The binder covered a largely helical face of the flagellar biosynthesis protein FlgN from Desulfurobacterium, where a strip of leucine, methionine and valine runs between charged side chains. Two of the binder's three helices made most of the contacts. All structures and outcomes described here were predicted by computation, and none was measured in an assay.

Target sequence, possibly one domain of the protein: MNVKEELDTLVKLLEEENILLKKGITEPKAADRLLQISKEKRNILAELAKLEAKDLNPFKETIEKIEELNKRNSLLLLNNMDMLEETVKALIPEEYIEVYSKDGKLAQNRSIFGKKV

Starting binder: EEEEEEEPERERLFGELLRKFQALIRAYKRAMEDGNEEAVEEYFAELLEAFEEIKAILKYYVRELRREDGGDDGEAYQKLKYVLRDDDDDDDD

Predicted starting complex, target first:
């Protein structure tokens, strides 16, 4: 395993993740790419977890950058999800999505589709 | 070929998905506050998957609503269209 190459790949993935999250997850194909990045990050992190601290010490600055980017990206995803939640809630009131069934029709939930077919 | 007997089931699944999404957001916030980086990464992926599921269901309902009414329904449809903007072409980048 080349530790420097793995860490550099992780930085590149996090930087791409940052760009996608800043543009917003509603951009076409952004969520798909973010999921691919998440999988690649987990694979790299699993390999790095096998190492001892002494093997990582030469790369302390890069590791700190990775930790900072990851924290920043986690906050960006949260911001994206909060905005999406607010948008969906404005269309579908929470009490409108009740579990009670009145007639067995779509109207029982009174979603954004009104009484619905 | 609408599935009339399955419309109530679809609405129930949509409601469950929305509640799951909201619960994931709260869990994600909690994991971040607790400094639980492993949970944050796991919830990160789960939130993205939930978003894709919500998008797919909303696209279905928007298409069914347009077909039945013959047009958009004003503000609600436009907000959904913004959230659901998905380009079938490769020119979105």
């Amino acid at each position: 395993m080349n530790v420097k190459e793995e860490l550099d790949t992780l930085v590149k993935l996090l930087e791409e993740e940052n760009i996608l999250l800043k543009k917003g997850i509603t951009e076409p194909k952004a969520a798909d790419r973010l999921l691919q990045i998440s999988k690649e990050k987990r694979n790299i992190l699993a390999e790095l977890a096998k190492l001892e601290a002494k093997d990582l010490n030469p790369f302390k600055e890069t590791i700190e950058k990775i930790e900072e980017l990851n924290k920043r990206n986690s906050l960006l995803l949260l911001n994206n999800m909060d905005m999406l939640e607010e948008t969906v809630k404005a269309l579908i009131p929470e009490e409108y999505i009740e579990v009670y069934s009145k007639d067995g029709k779509l109207a029982q939930n009174r979603s954004i589709f009104g009484k619905k077919v | 070929e609408e599935e009339e007997e399955e419309e109530p089931e679809r609405e129930r699944l949509f409601g469950e998905l929305l509640r799951k999404f909201q619960a994931l957001i709260r869990a994600y916030k909690r994991a971040m506050e607790d400094g639980n980086e492993e949970a944050v990464e796991e919830y990160f992926a789960e939130l993205l998957e939930a978003f894709e599921e919500i998008k797919a269901i909303l696209k279905y309902y928007v298409r069914e609503l347009r077909r039945e009414d013959g047009g958009d329904d004003g503000e609600a449809y436009q907000k959904l269209k913004y959230v659901l903007r998905d380009d079938d072409d490769d020119d979105d980048d």

## Round 1

The changes were F21V, M32L and Y61W. Binder F21 had rested on target M81, L84 and E85, M32 on target S74, L75 and L78, and Y61 on target F113. Upon these changes, the complex was predicted to form less readily, and the starting design stayed. All three new residues only grazed the target. Valine probably lacked the phenyl ring's reach, though its effect was not isolated.

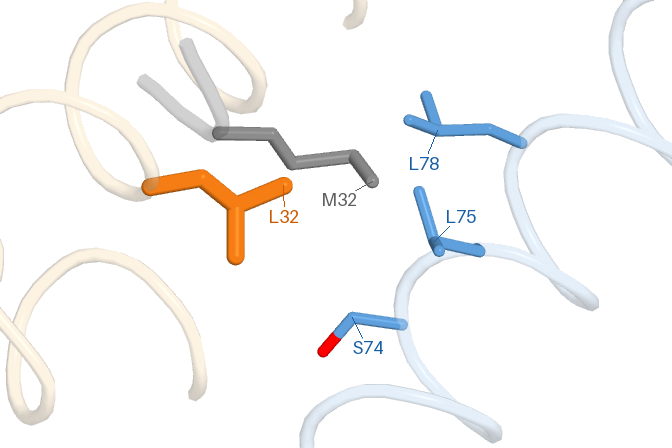
M32L beside target S74, L75 and L78, with the old side chain gray, the new one orange and target residues blue. Only one of the repeated predictions is pictured each time, with dashes for its possible hydrogen bonds; only those that persist from model to model count as bonds in the text.

## Round 2

E42D, A45I and L65A came next. Binder A45 had brushed target L35 and S38, while E42 and L65 had no steady partner. This variant outperformed the starting design in predicted binding, and all three changes were kept. D42 formed a salt bridge with target R42, I45 settled against target S38, and A65 made no lasting contact. Either the charge pair or the fuller packing along helix 2 could explain the gain.

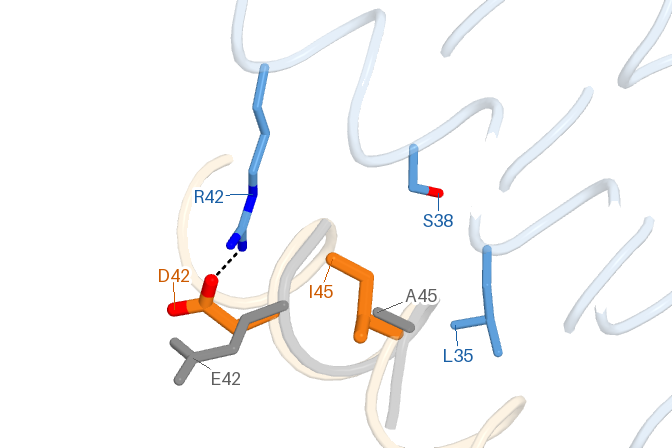
A45I and E42D with target L35, S38 and R42.

## Round 3

This round combined L48W, R85S and D88W. Binder L48 had sat against target L34, L35 and L77, R85 had paired with target E27, and D88 had been free. Introducing them lowered predicted binding sharply, and they were dropped. W48 lay against target G24, I25, A30, A31 and L34, S85 lost the salt bridge, and W88 met target M83. The binder shifted, breaking the hydrogen bond from its Q22 to target E85. The indole at 48 may have been too large for the leucine's place.

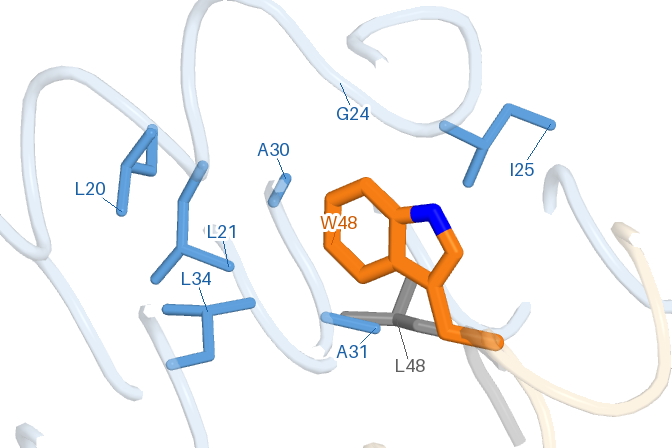
L48W with target G24, I25, A30, A31 and L34, the old binder laid onto the new pose.

## Round 4

E41F was paired with K79H. Binder E41 had lightly touched target R42 and N70, and K79 had no steady contact. The complex was predicted to form far less readily, so neither was kept. F41 reached target E17, L34, S38 and L77, while H79 skimmed target A90. The pose moved, pulling binder F21 off target M81 and E85. The new ring seemed to gain its contacts at the expense of helix 1.

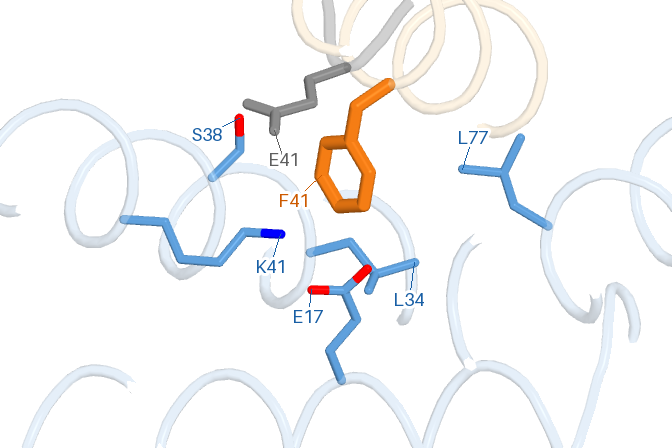
E41F with target E17, L34, S38, K41 and L77, the old binder laid onto the new pose.

## Round 5

The changes were Y28H, F51W and E52T. Binder Y28 had hydrogen-bonded to the backbone of target S74 and lain along L77 and L78. Binder F51 had touched target I25, T26, A31 and L84, and E52 had sat near the like charge of target D32. In modelled binding, the variant fell far short of the best design so far. H28 lost the hydrogen bond, W51 retained only target L84, and T52 grazed target L35. A shorter ring at 28 or a bulkier one at 51 could have outweighed any relief from charge repulsion.

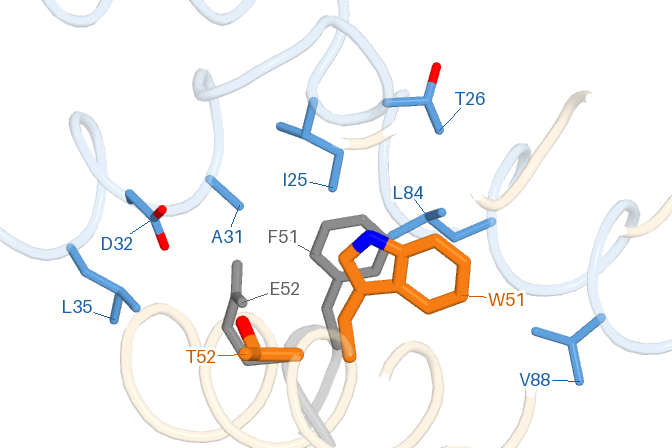
F51W and E52T with target I25, T26, A31, D32, L35 and L84.

## Round 6

L18F and R85Q replaced a binder leucine lying on target V88 and the arginine paired with target E27. Introducing them left predicted binding intact, and neither was adopted. F18 spread across target E85, V88, K89, I92 and I97, and Q85 hydrogen-bonded to target T26. The broader contact brought no net benefit, and the salt bridge appeared replaceable.

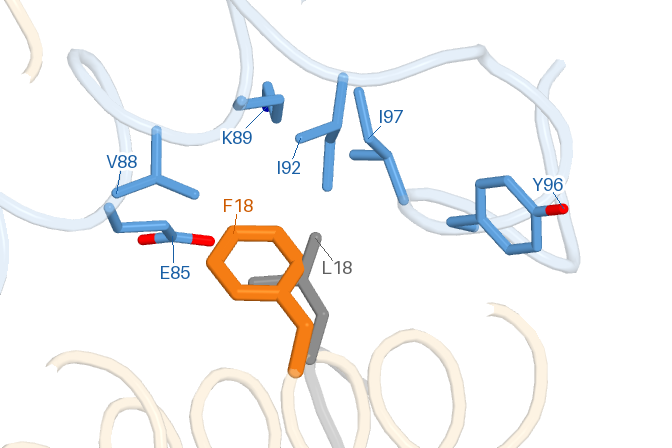
L18F with target E85, V88, K89, I92 and I97.

## Round 7

I25K, F44Q and L47I were tried together. Binder I25 had touched target M81 and E85, F44 target E17, L21 and L77, and L47 target L77 and M81. The complex was expected to form as readily as before, and the best design so far stood. K25 made salt bridges with target D82 and E85, Q44 hydrogen-bonded to target E17 and S38, and I47 kept the leucine's partners. Polar bonds may have offset the loss of hydrophobic surface.

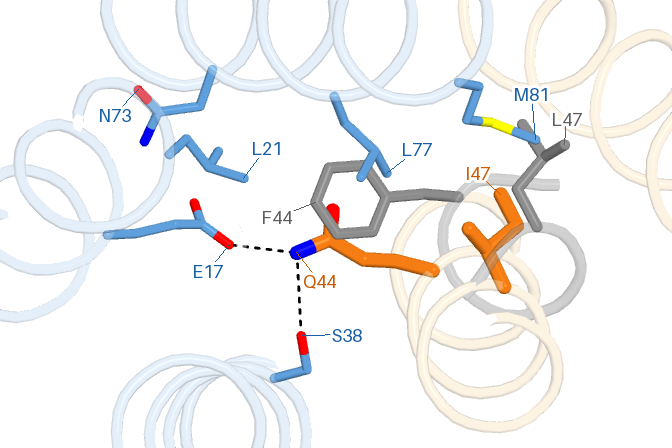
F44Q and L47I with target E17, L21, S38, L77 and M81.

## Round 8

F44L, L48F and E49R all lay on helix 2. Binder F44 had contacted target E17, L21 and L77, L48 target L34, L35 and L77, and E49 target L35. The variant's predicted binding greatly underperformed the best design so far. L44 met target L77 and M81, R49 made only glancing contacts, and F48 moved toward target G24 and I25. The pose shifted and binder Q22 lost target E85, as in round 3, which pointed to aromatic bulk at 48 as the likely problem.

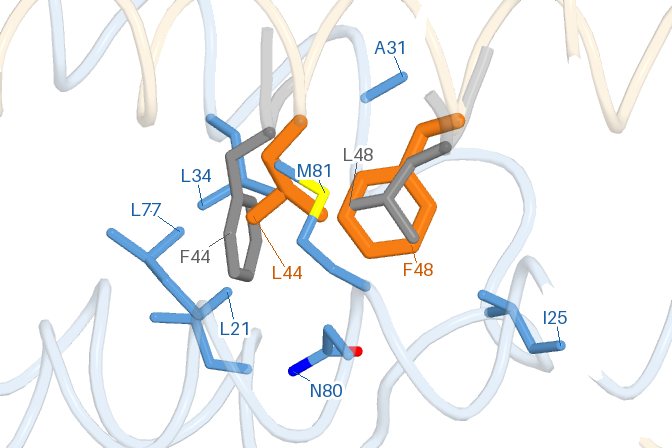
L48F and F44L with target L21, I25, A31, L34, L77 and M81, the old binder laid onto the new pose.

## Round 9

G15N and F51P altered a binder glycine close to target Y96 and I97 and the ring that touched target I25, T26, A31 and L84. Introducing them lowered predicted binding greatly, and both were discarded. The variant could not be placed reliably, so its contacts were unknown. Proline lacks the backbone amide hydrogen a helix needs and may have disrupted helix 2, although crowding by N15 was also possible.

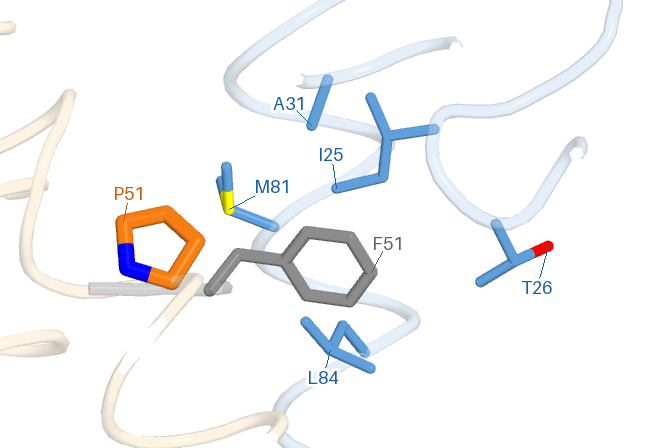
F51P with target I25, T26, A31, M81 and L84, the variant laid onto the earlier design's pose.

## Round 10

E11L and F14Q fell early in helix 1, where binder E11 had leaned on target Y96 and F14 on target I92. The complex was predicted to form more readily, and both changes were carried forward. L11 covered target P93 as well as Y96, and Q14 still touched target I92. Leucine plausibly suited those two rings better than a carboxylate did, but the changes were not tested separately.

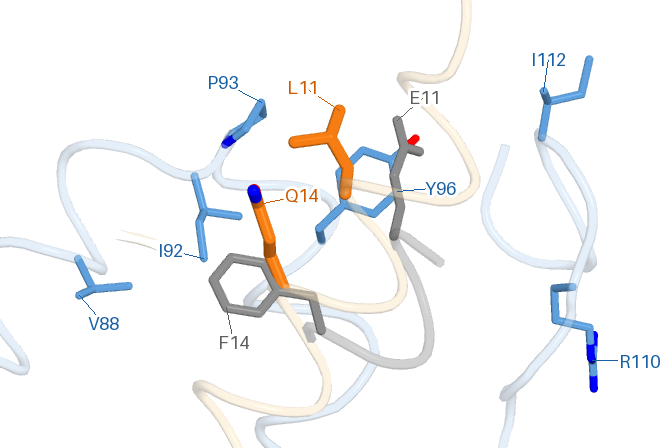
E11L and F14Q with target I92, P93 and Y96.

## Round 11

The changes were E52T and L58Q. Binder E52 had remained near target D32, and L58 had rested on target V88. Computed binding underperformed the best design so far, which was retained. T52 only skimmed the surface, Q58 met target L91, and the pose shifted, separating binder L11 from target Y96. A polar amide may have suited this hydrophobic stretch poorly, though E52T had also been part of the round 5 loss.

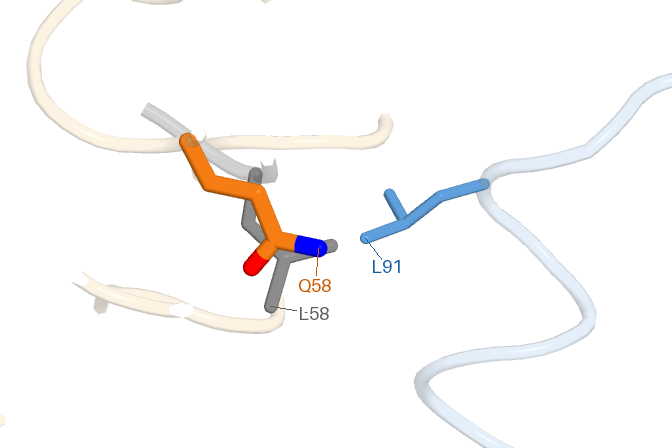
L58Q with target L91, the old binder laid onto the new pose.

## Round 12

This round brought R19D, M32V and D91Y. Binder R19 had brushed target Y100 and S101, M32 had lain across target S74, L75 and L78, and D91 had been free. Introducing them cut predicted binding severely, and none was kept. D19 and Y91 found no steady partner, and V32 scarcely reached the target. The binder moved, and its L18 left target V88, K89 and I97. Shorter side chains at 19 and 32 may have loosened helix 1, and valine is also a poor helix former.

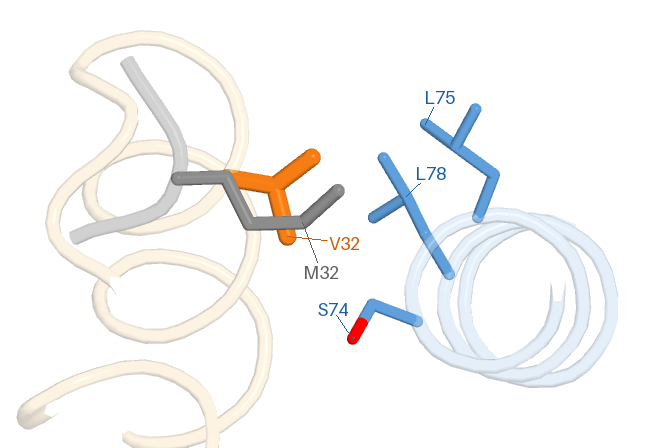
M32V with target S74, L75 and L78.

## Round 13

L11M, R12Y and L80Y followed. Binder L11 had covered target P93 and Y96, while R12 had grazed target Y96 and L80 target T87. The complex was predicted to form about as readily, so nothing was adopted. M11 kept target Y96 and added a backbone hydrogen bond to it, Y12 met target Y100, and Y80 lay on target T87, A90 and L91. Losses elsewhere, including binder Q14's contact with target I92, may have cancelled these gains.

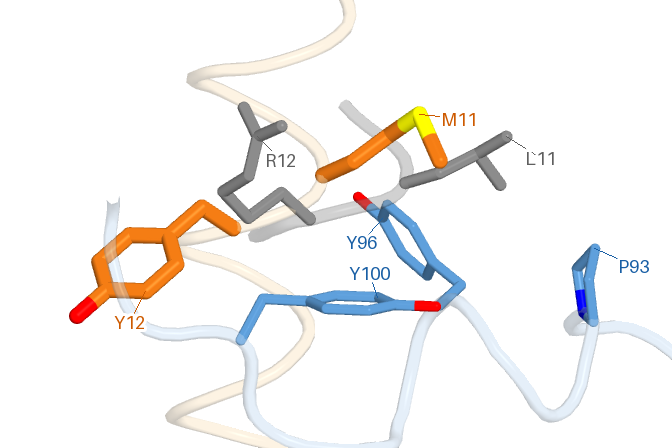
L11M and R12Y with target P93, Y96 and Y100.

## Round 14

The changes were P8E, E49K and F51A. Binder P8 had lightly touched target Y96, E49 had lain on target L35, and F51 had sat among target I25, T26, A31 and L84. The variant's predicted binding surpassed the best design so far, and all three were kept. E8 hydrogen-bonded to target Y96, K49 stayed on target L35, and A51 touched target M81. Binder I54 gained target L84, and binder E37 bonded to target N70. Alanine may have let helix 2 seat better while preserving its shape, but the credit could not be divided.

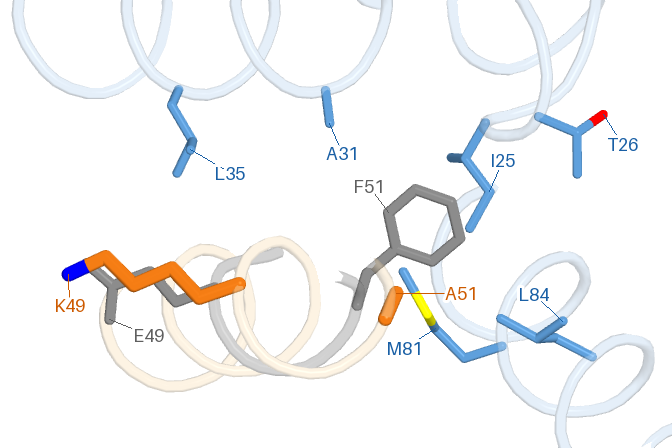
F51A and E49K with target I25, T26, A31, L35, M81 and L84.

## Round 15

E6L was combined with M32L. Binder E6 had no steady partner, and M32 had touched target S74 and L75. Introducing them left modelled binding essentially unchanged, and neither was taken up. L6 stayed clear of the target and L32 made only light contact. This apparent tolerance suggested that F21V or Y61W had caused the round 1 loss.

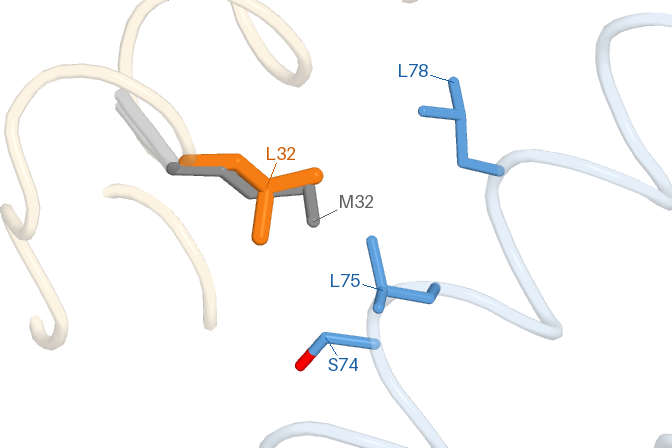
M32L with target S74, L75 and L78.

## Round 16

I25K and E37D altered a binder isoleucine lying on target M81 and E85 and the glutamate bonded to target N70. The complex was predicted to form less readily, and both were dropped. K25 again paired with target D82 and E85, but binder K29 lost its own bridge to D82, and D37 made no steady contact. The lysines may have competed. The contacts did not settle the cause, since I25K had been tolerated in round 7 and the N70 bond had vanished harmlessly in round 15.

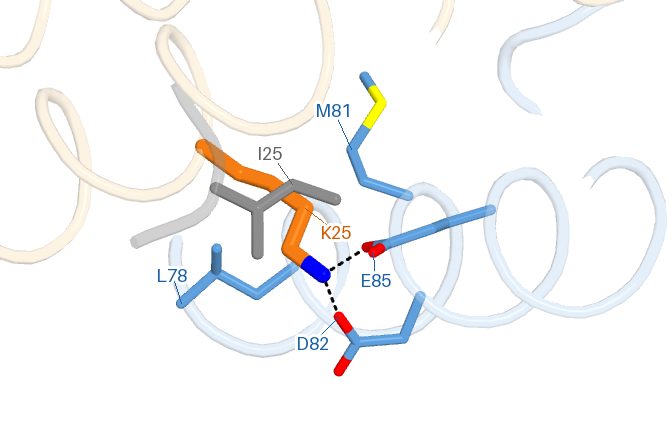
I25K with target L78, M81, D82 and E85.

## Round 17

This round tried F44Q, K55T and D88A. Binder F44 had touched target E17, L21 and L77, and D88 had been free. Binder K55 had bonded to the backbone of target I25 and lain on T26 and L84. Predicted binding paralleled the best design so far, which stayed. Q44 kept target L77 and hydrogen-bonded to target K41 and S74, T55 made only faint contacts, and A88 had no partner. The bond from K55 therefore seemed dispensable.

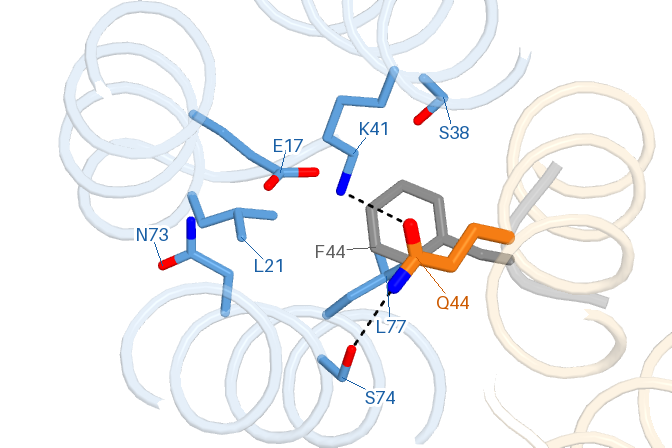
F44Q with target E17, L21, K41, S74 and L77.

## Round 18

E7V, F44Q and E52I were made together. Binder E7 had been free, F44 had its usual partners in target E17, L21 and L77, and E52 had rested on target A31. Introducing them left expected binding intact, and none was retained. V7 stayed away, Q44 bonded to target S74 while holding L77, and I52 touched target A31 and D32. Glutamine's repeated tolerance suggested that this partly polar site did not need a ring.

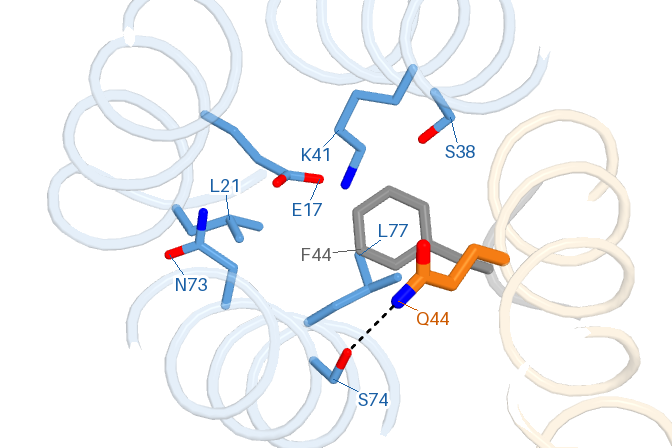
F44Q with target E17, L21, S74 and L77.

## Round 19

The changes were R19I, F21H and D86K. Binder R19 had bonded to the backbone of target Y96 and touched I97, F21 had covered target M81, L84 and E85, and D86 had been free. The complex was predicted to form less readily, so all were dropped. I19 and H21 kept only slight contacts, while K86 reached target K23 and G24. The lost hydrogen bond or the smaller, more polar ring at 21 probably mattered, the latter echoing round 1.

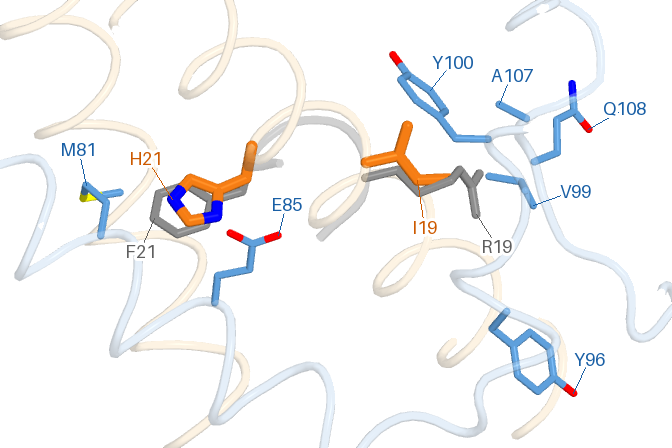
R19I and F21H with target M81, E85 and Y96.

## The resulting design

The best design overall came from round 14 and carried P8E, E11L, F14Q, E42D, A45I, E49K, F51A and L65A. Its predicted binding was far better than the start's, and its interface was modelled with confidence.

Final binder: EEEEEEEEERLRLQGELLRKFQALIRAYKRAMEDGNEEAVEDYFIELLKAAEEIKAILKYYVREARREDGGDDGEAYQKLKYVLRDDDDDDDD

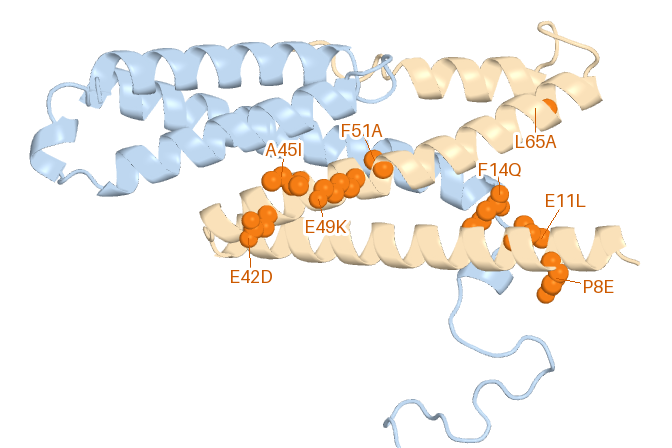
The final complex, with the target pale blue, the binder pale orange and side chains that differ from the start as orange spheres.

## What this target wants

The predictions favored hydrophobic cover of the target strip from L77 to I92, supplied by binder L18, F21, I25, Y28, L47, I54 and L58. Binder Y28 and Q22 added hydrogen bonds to target S74 and E85. At the target's P93 and Y96, the favored arrangement was leucine or methionine at binder position 11, flanked by hydrogen bonds from E8 and R19. On helix 2 it was aspartate at 42 facing target R42, isoleucine at 45, leucine at 48 and alanine at 51, while 44 accepted phenylalanine or glutamine.

Because changes came in groups, each preference remained an inference. The predictions argued against aromatic bulk at binder positions 41 and 48, tryptophan or proline at 51, smaller residues at 19, 21 and 28, valine at 32 and glutamine at 58. Above all, they favored side chains that fitted without dislodging helix 1 from target M81 and E85.